Biochemist: The target is serine acetyltransferase from Chitinophagaceae: MRKIVIAGAGGFAKEVYLTIEDINRIEPRWDFWGFFDDDLEKGKFFMDFKIKGKISDINQIDEEIDVIIAAGKSQNIHSIREQLCSDKLDFPNLIHPSSQFLHFKSLTIGVGNIIQPLSSLSADNKIGNYNVFNAGVRIGHDTIIGNFNTFATSTLISGGVEIGDGNDFGMNSGVIQYKKVGNHNIIGPMSVLFKSVKDYGHYMGVPALPTGI

The starting minibinder is: MKKRLPRTSFIVTAGGRTRVFYLETEEELTEDEKRRIRRGVREVWSADLRLRSAAVLERALELAAQ

Computed backbone of the complex, before any changes:
Amino acid sequence: MRKIVIAGAGGFAKEVYLTIEDINRIEPRWDFWGFFDDDLEKGKFFMDFKIKGKISDINQIDEEIDVIIAAGKSQNIHSIREQLCSDKLDFPNLIHPSSQFLHFKSLTIGVGNIIQPLSSLSADNKIGNYNVFNAGVRIGHDTIIGNFNTFATSTLISGGVEIGDGNDFGMNSGVIQYKKVGNHNIIGPMSVLFKSVKDYGHYMGVPALPTGI
Amino acid sequence: MKKRLPRTSFIVTAGGRTRVFYLETEEELTEDEKRRIRRGVREVWSADLRLRSAAVLERALELAAQ
């Protein structure tokens, strides 16, 4: 079995740990070595485990180890990834057994992605690195997704969509067919983009419209 | 001191479940080798969803070598 740690100890880290446990119940794969976190002090309990140290302490592990970055916002995932520089670290995809890959033969997927229960990908999807697909997320055909995006529970991305990097999609949000989403956008909960958007926007509603600060 | 072997993952959905199969090899697999092994993994695992990864991979490698 390979050794694994979780970088982060917030609410999402609980779900990440439970996904590792569900995978291990089907077939033992990972020996869980603990949580690292910058807010909880070393030795404090989190899910019946003592926090092992700060996230950057993962770099001091003198063994080959798998790392899952358990943060729910794009900026935090990116920040954690930037701290992790040891050549002994791997960032596998964490894929819940209940997720569905309808045409896995056409899938291109990078590393460090998290795909949570009941999520699905379709045909001809291209997925980059360090994306979070929370529970019940659905990705339509031919959709291309870059890096460091978060898709909260029940987000629905239609077919032929292009999504860049660093976007955060709120729960039950969506994008209609054939639209482009640039980089570093925030799409609010229950909000659906009817139009392509560029970078650094914040959108809410149905149809989703730019918000004021 | 351990050498890091190239590691390839194969994501397969069958019987309403998704599983990731990992294969360590002496050298990086070519894209054609990955395609043949992936097909074998799906065929073997979809025929018996209770098989352990080692058994699925062993049989898939035999099929890919034909």
């Amino acid at each position: 079995m390979r050794k694994i740690v979780i970088a982060g100890a917030g609410g999402f880290a609980k779900e990440v740990y439970l996904t590792i446990e569900d995978i291990n119940r089907i077939e033992p794969r990972w020996d869980f070595w603990g949580f690292f976190d910058d807010d909880l002090e070393k030795g404090k309990f989190f899910m019946d485990f003592k926090i092992k140290g700060k996230i950057s302490d993962i770099n001091q592990i003198d063994e080959e180890i798998d790392v899952i970055i358990a943060a729910g916002k794009s900026q935090n995932i990116h920040s954690i990834r930037e701290q992790l520089c040891s050549d002994k670290l791997d960032f596998p995809n964490l894929i819940h057994p209940s997720s569905q890959f309808l045409h896995f033969k056409s899938l291109t997927i990078g590393v460090g992605n998290i795909i949570q229960p009941l999520s699905s990908l379709s045909a001809d999807n291209k997925i980059g690195n360090y994306n979070v697909f929370n529970a019940g997320v659905r990705i339509g055909h031919d959709t291309i997704i870059g890096n460091f995006n978060t898709f909260a529970t029940s987000t629905l991305i239609s077919g032929g969509v292009e999504i860049g990097d660093g976007n955060d999609f709120g729960m039950n949000s969506g994008v209609i067919q054939y639209k482009k989403v640039g980089n570093h956008n925030i799409i609010g909960p229950m909000s659906v983009l009817f139009k392509s958007v560029k970078d650094y926007g914040h959108y809410m509603g149905v149809p989703a419209l730019p918000t004021g600060i | 001191m351990k050498k890091r072997l190239p590691r390839t993952s194969f994501i397969v959905t069958a019987g309403g479940r998704t599983r990731v199969f990992y294969l360590e090899t002496e050298e990086e697999l070519t894209e054609d080798e990955k395609r043949r092994i992936r097909r074998g993994v799906r065929e073997v695992w979809s025929a018996d969803l209770r098989l352990r990864s080692a058994a699925v991979l062993e049989r898939a490698l035999e099929l890919a070598a034909q």

Structural biologist: All the structures and outcomes here are computed predictions, not measurements.

Biochemist: Is this binder improved by I11->P?

Structural biologist: It appears not; predicted binding worsens greatly. I11, in the binder's first strand, rests against the target's I95 and F101. With proline, no reliable binding position emerges. Proline lacks a backbone NH, so it probably disrupts the strand as well as the hydrophobic contact.

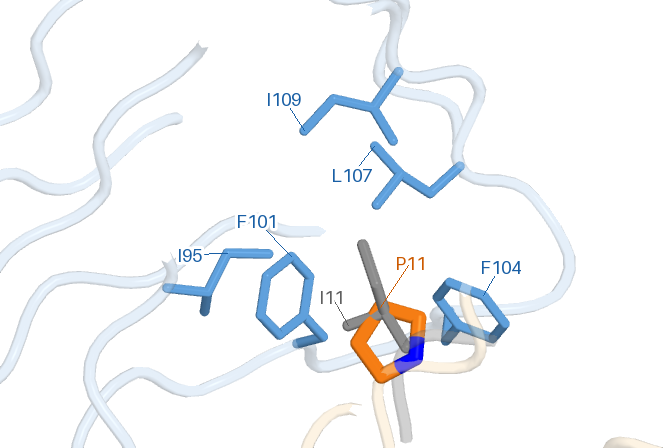
I11->P near target I95 and F101, with the old side chain gray, the new one orange and target residues blue. Here and below, any dashes link polar atoms that lie close in one sampled model; the description keeps to bonds found in a majority of the models.

Biochemist: How does E24->I compare with the starting design?

Structural biologist: It probably underperforms. E24, in the binder's second strand, only grazes target R2, yet the variant cannot be placed with confidence. Losing a negative charge near that arginine may matter.

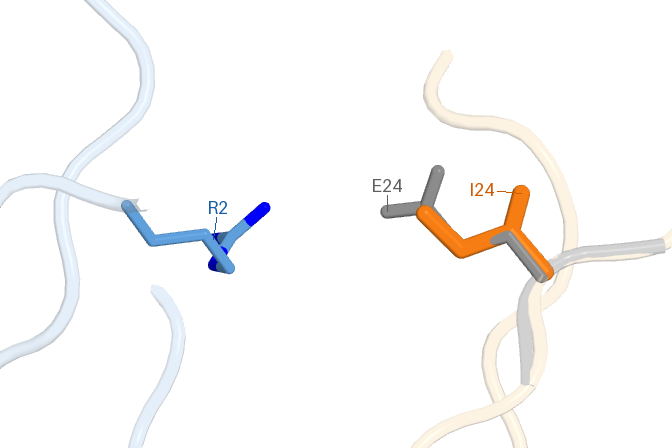
E24->I, overlaid on the earlier design's pose, with target R2.

Biochemist: If the A54->N variant were built, would it beat the starting design?

Structural biologist: Probably not; it would fall short. A54, in the binder's second helix, has no lasting contact with the target, so the contacts don't explain why asparagine leaves the binding position uncertain.

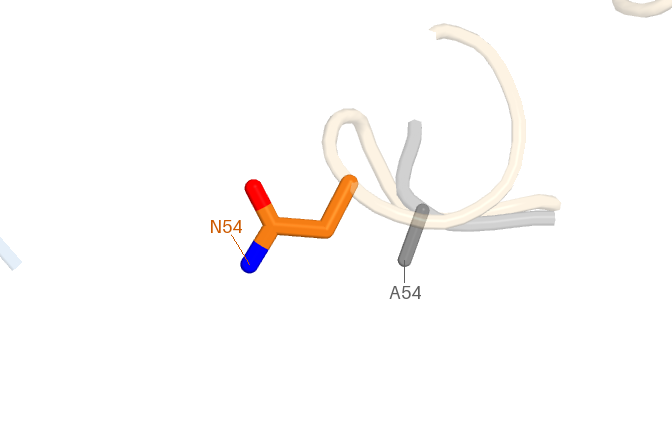
A54->N, with no target residue close enough to draw.

Biochemist: Does R52->I sacrifice binding strength?

Structural biologist: Yes, a large loss is predicted. The binder's loop residue R52 only brushes target E27 and P28, but with isoleucine no convincing complex forms. Attraction to E27 or the loop's shape could be involved; such faint contacts cannot settle it.

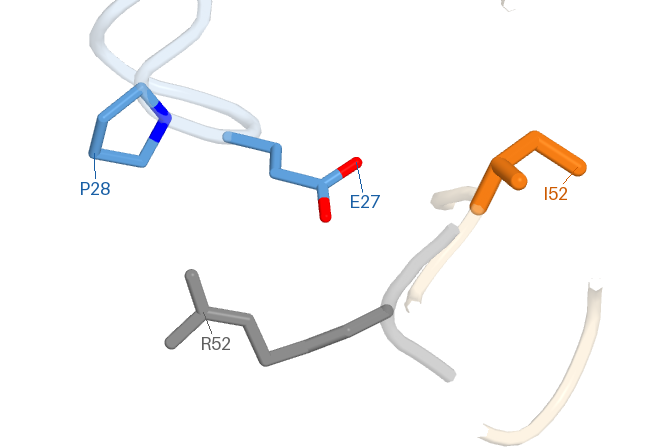
R52->I, overlaid on the earlier design's pose, with target E27 and P28.

Biochemist: Does the R42->A variant hold the target more tightly?

Structural biologist: Seemingly yes, by a wide predicted margin, making it the best design so far. Position 42, in the binder's first helix, touches target F104 with either residue. Alanine probably lets that ring settle in without a bulky, charged neighbor. Binder V20 also gains a hydrogen bond from its backbone to target R29, and binder R7 is no longer near that residue's like charge.

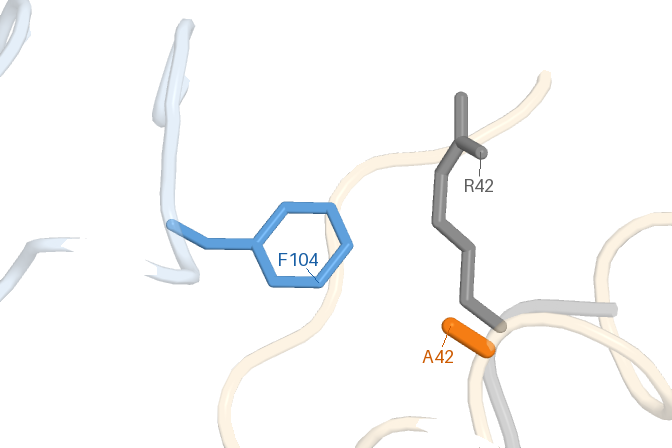
R42->A beside target F104.

Biochemist: If we add R7->W to that design, should we expect improvement?

Structural biologist: No, expect a decline. R7, in the binder's first strand, forms a salt bridge with target D66, despite lying against the positive R2. Tryptophan instead leans on target D90 and P92, and binder V20 loses its new hydrogen bond. Extra packing by binder R4 and I11 apparently cannot repay those polar losses.

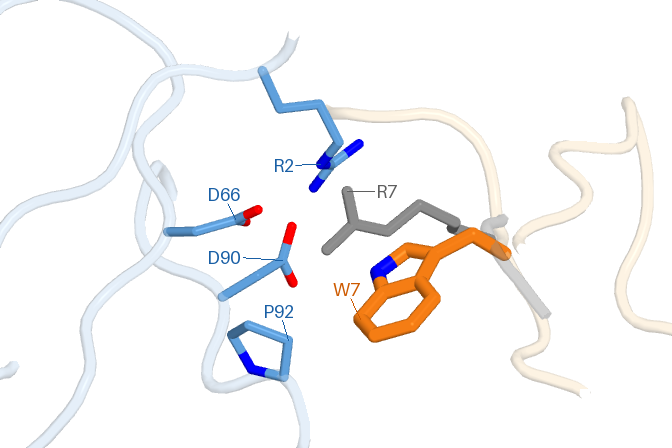
R7->W with target R2, D66, D90 and P92.

Biochemist: Is the binder improved by Y22->R?

Structural biologist: It appears not; modelled binding worsens sharply. Y22, in the binder's second strand, lies against target R29. Arginine would replace an aromatic partner with a repelling charge, which may be why the variant finds no dependable placement.

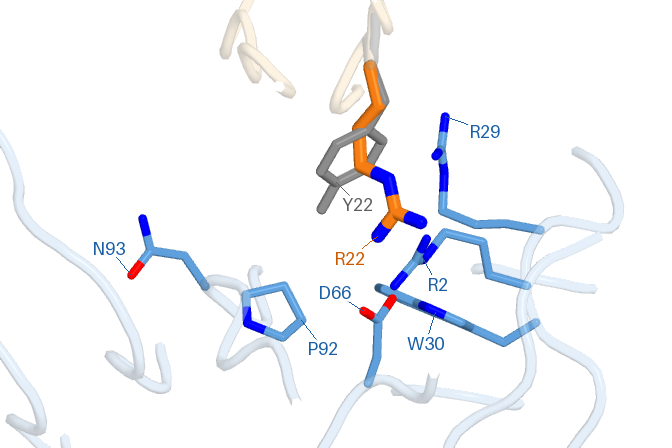
Y22->R, overlaid on the earlier design's pose, with target residues including R2, R29 and W30.

Biochemist: How does R39->D compare with the best design so far?

Structural biologist: It probably outperforms it, and is carried forward with A42. R39, in the binder's first helix, has no stable target partner, whereas aspartate forms a salt bridge with target K105. Binder R38 also gains a hydrogen bond to that lysine's backbone. Together these seem to outweigh a lost salt bridge between binder R19 and target E27.

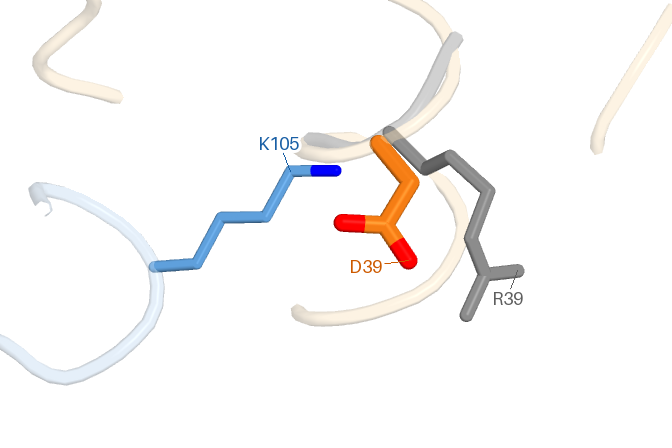
R39->D beside target K105.

Biochemist: Would an I11->V variant beat this new design?

Structural biologist: Probably not; it would fall short. Valine keeps the strand's contacts with target I95 and F101 and adds L107, so no lost partner explains it. The smaller side chain may fill this hydrophobic patch less snugly.

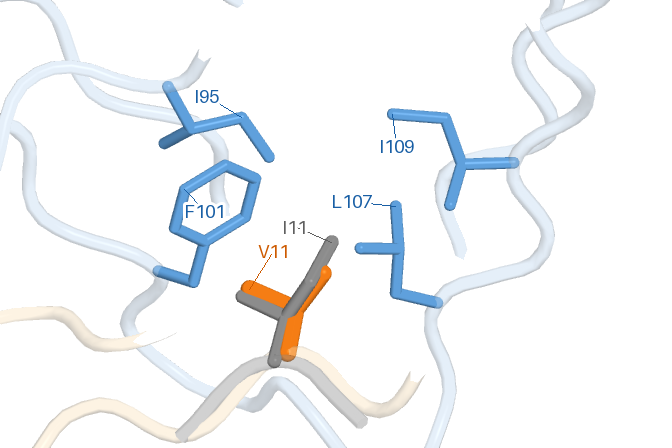
I11->V with target I95, F101, L107 and I109.

Biochemist: Does S53->H cost binding strength?

Structural biologist: Yes, predicted strength drops. S53, in the binder's second helix, hydrogen-bonds to target E27 through both backbone and side chain. Histidine keeps only the backbone bond. Binder R19 regains its salt bridge to E27, but the small hydroxyl seems more valuable.

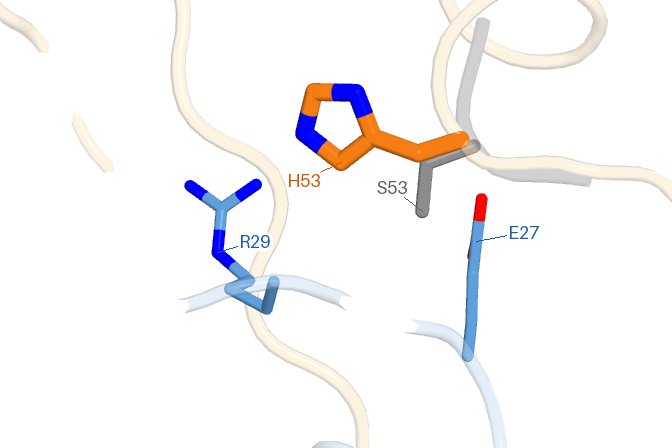
S53->H with target E27 and R29.

Biochemist: Does the R4->I variant grip more tightly?

Structural biologist: Seemingly not; its modelled grip loosens greatly. R4, in a binder loop, touches target E64, hydrogen-bonds to the D87 backbone and forms a salt bridge with D90. Isoleucine merely rests against target D87, K88 and L89. Although binder R7 picks up D90, this acidic patch appears to want a positive hydrogen-bond donor at position 4.

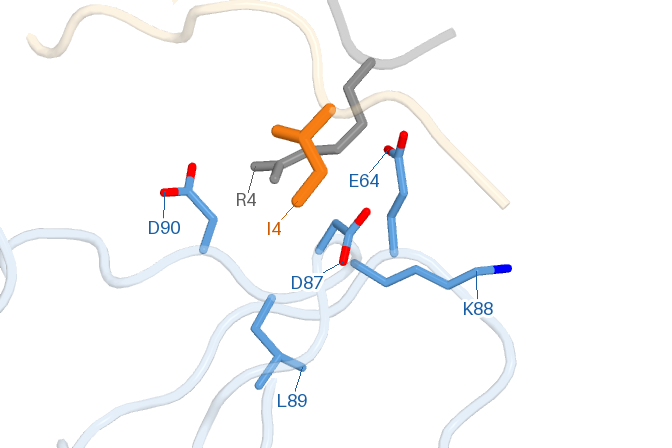
R4->I with target E64, D87, K88, L89 and D90.

Biochemist: Should we expect improvement from T13->I?

Structural biologist: No, expect a steep decline. T13, in the binder's first strand, nestles against target Q100 and F101 and hydrogen-bonds to the F101 backbone. Isoleucine has no hydroxyl for that bond, plausibly why the binder's placement becomes uncertain.

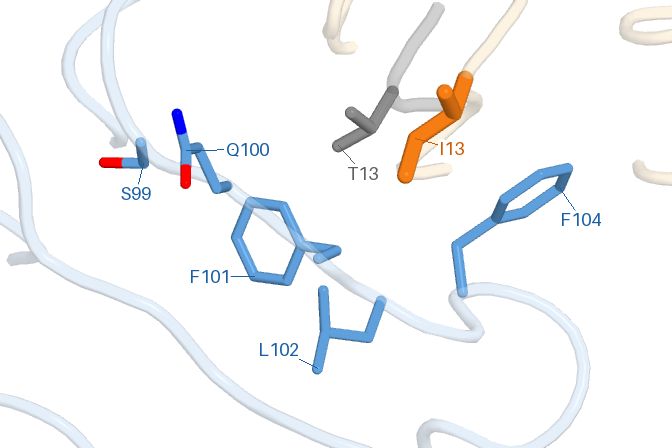
T13->I with target residues including Q100 and F101.

Biochemist: Is the binder improved by R38->L?

Structural biologist: It appears so in the prediction, and L38 joins D39 and A42 in the best design so far. In the binder's first helix, R38 touches target K105 and bonds to its backbone. Leucine gives up that bond but contacts both F104 and K105. Covering the aromatic ring with a nonpolar side chain is probably worth more.

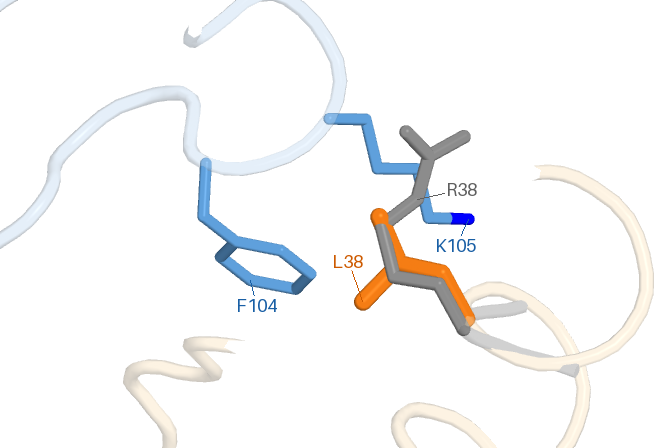
R38->L with target F104 and K105.

Biochemist: How does R52->V fare against that design?

Structural biologist: It probably underperforms. Both residues barely reach target E27 from the binder's loop, and binder R19 regains its salt bridge there, so the contacts don't explain the decline. As with isoleucine earlier, a branched, uncharged side chain may suit this loop poorly.

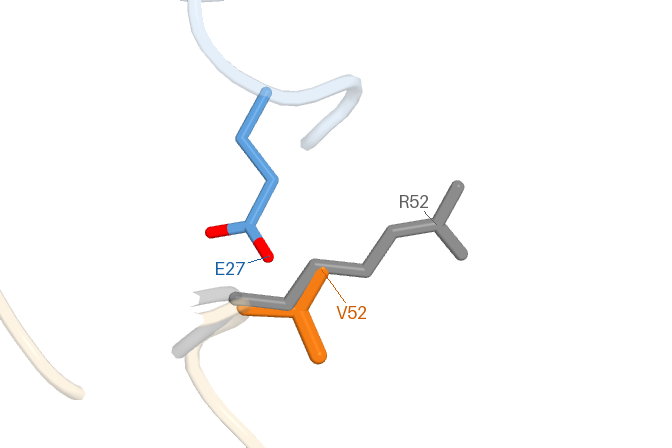
R52->V beside target E27.

Biochemist: If built, would the A42->I variant beat the best design so far?

Structural biologist: Probably not; it would fall far short. Isoleucine touches target K105 as well as F104, but binder L38 loses F104, and binder T13 shifts its packing from target F101 to F104. Binder R19's salt bridge returns without rescuing it. Taken with the arginine result, this suggests that bulk here crowds the interface.

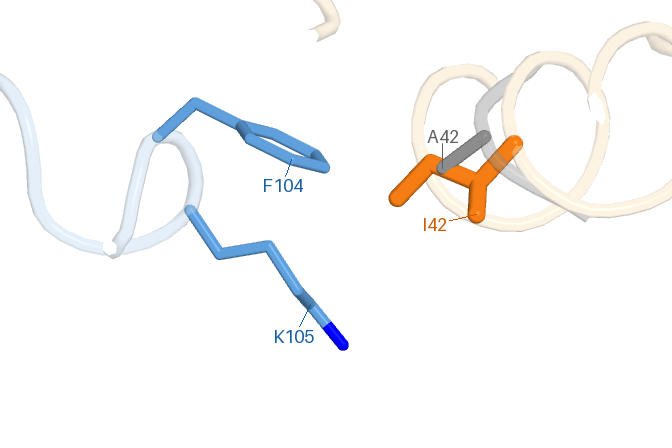
A42->I with target F104 and K105.

Biochemist: Which design ranks highest across the trials?

Structural biologist: The R38->L/R39->D/R42->A variant, predicted to bind far better than the start, with a confidently modelled interface: MKKRLPRTSFIVTAGGRTRVFYLETEEELTEDEKRRILDGVAEVWSADLRLRSAAVLERALELAAQ

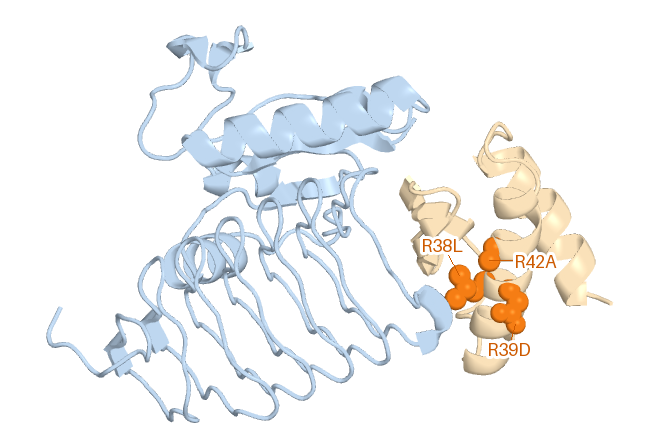
The final complex, with the target pale blue, the binder pale orange and the R38->L/R39->D/R42->A side chains as orange spheres.

Biochemist: What does this target want from a binder?

Structural biologist: The predictions favor a first helix fitted around target F104 and K105, with nonpolar leucine at 38, a negative charge at 39 and small alanine at 42. On the binder's strands, they favor isoleucine at 11 against target I95 and F101, threonine's hydroxyl at 13 for the F101 backbone, and an aromatic ring at 22 against R29. Binder arginines at 4 and 7 suit the target's acidic E64, D90 and D66, while serine at 53 suits its E27.

They also favor keeping binder E24, which pairs with target R2 in the final model, and binder R52 and A54, for less clear reasons. They disfavor proline at 11, bulk at 42, positive charge facing target R29 or K105, and trading the polar anchors at 4, 7 and 13 for hydrophobic side chains.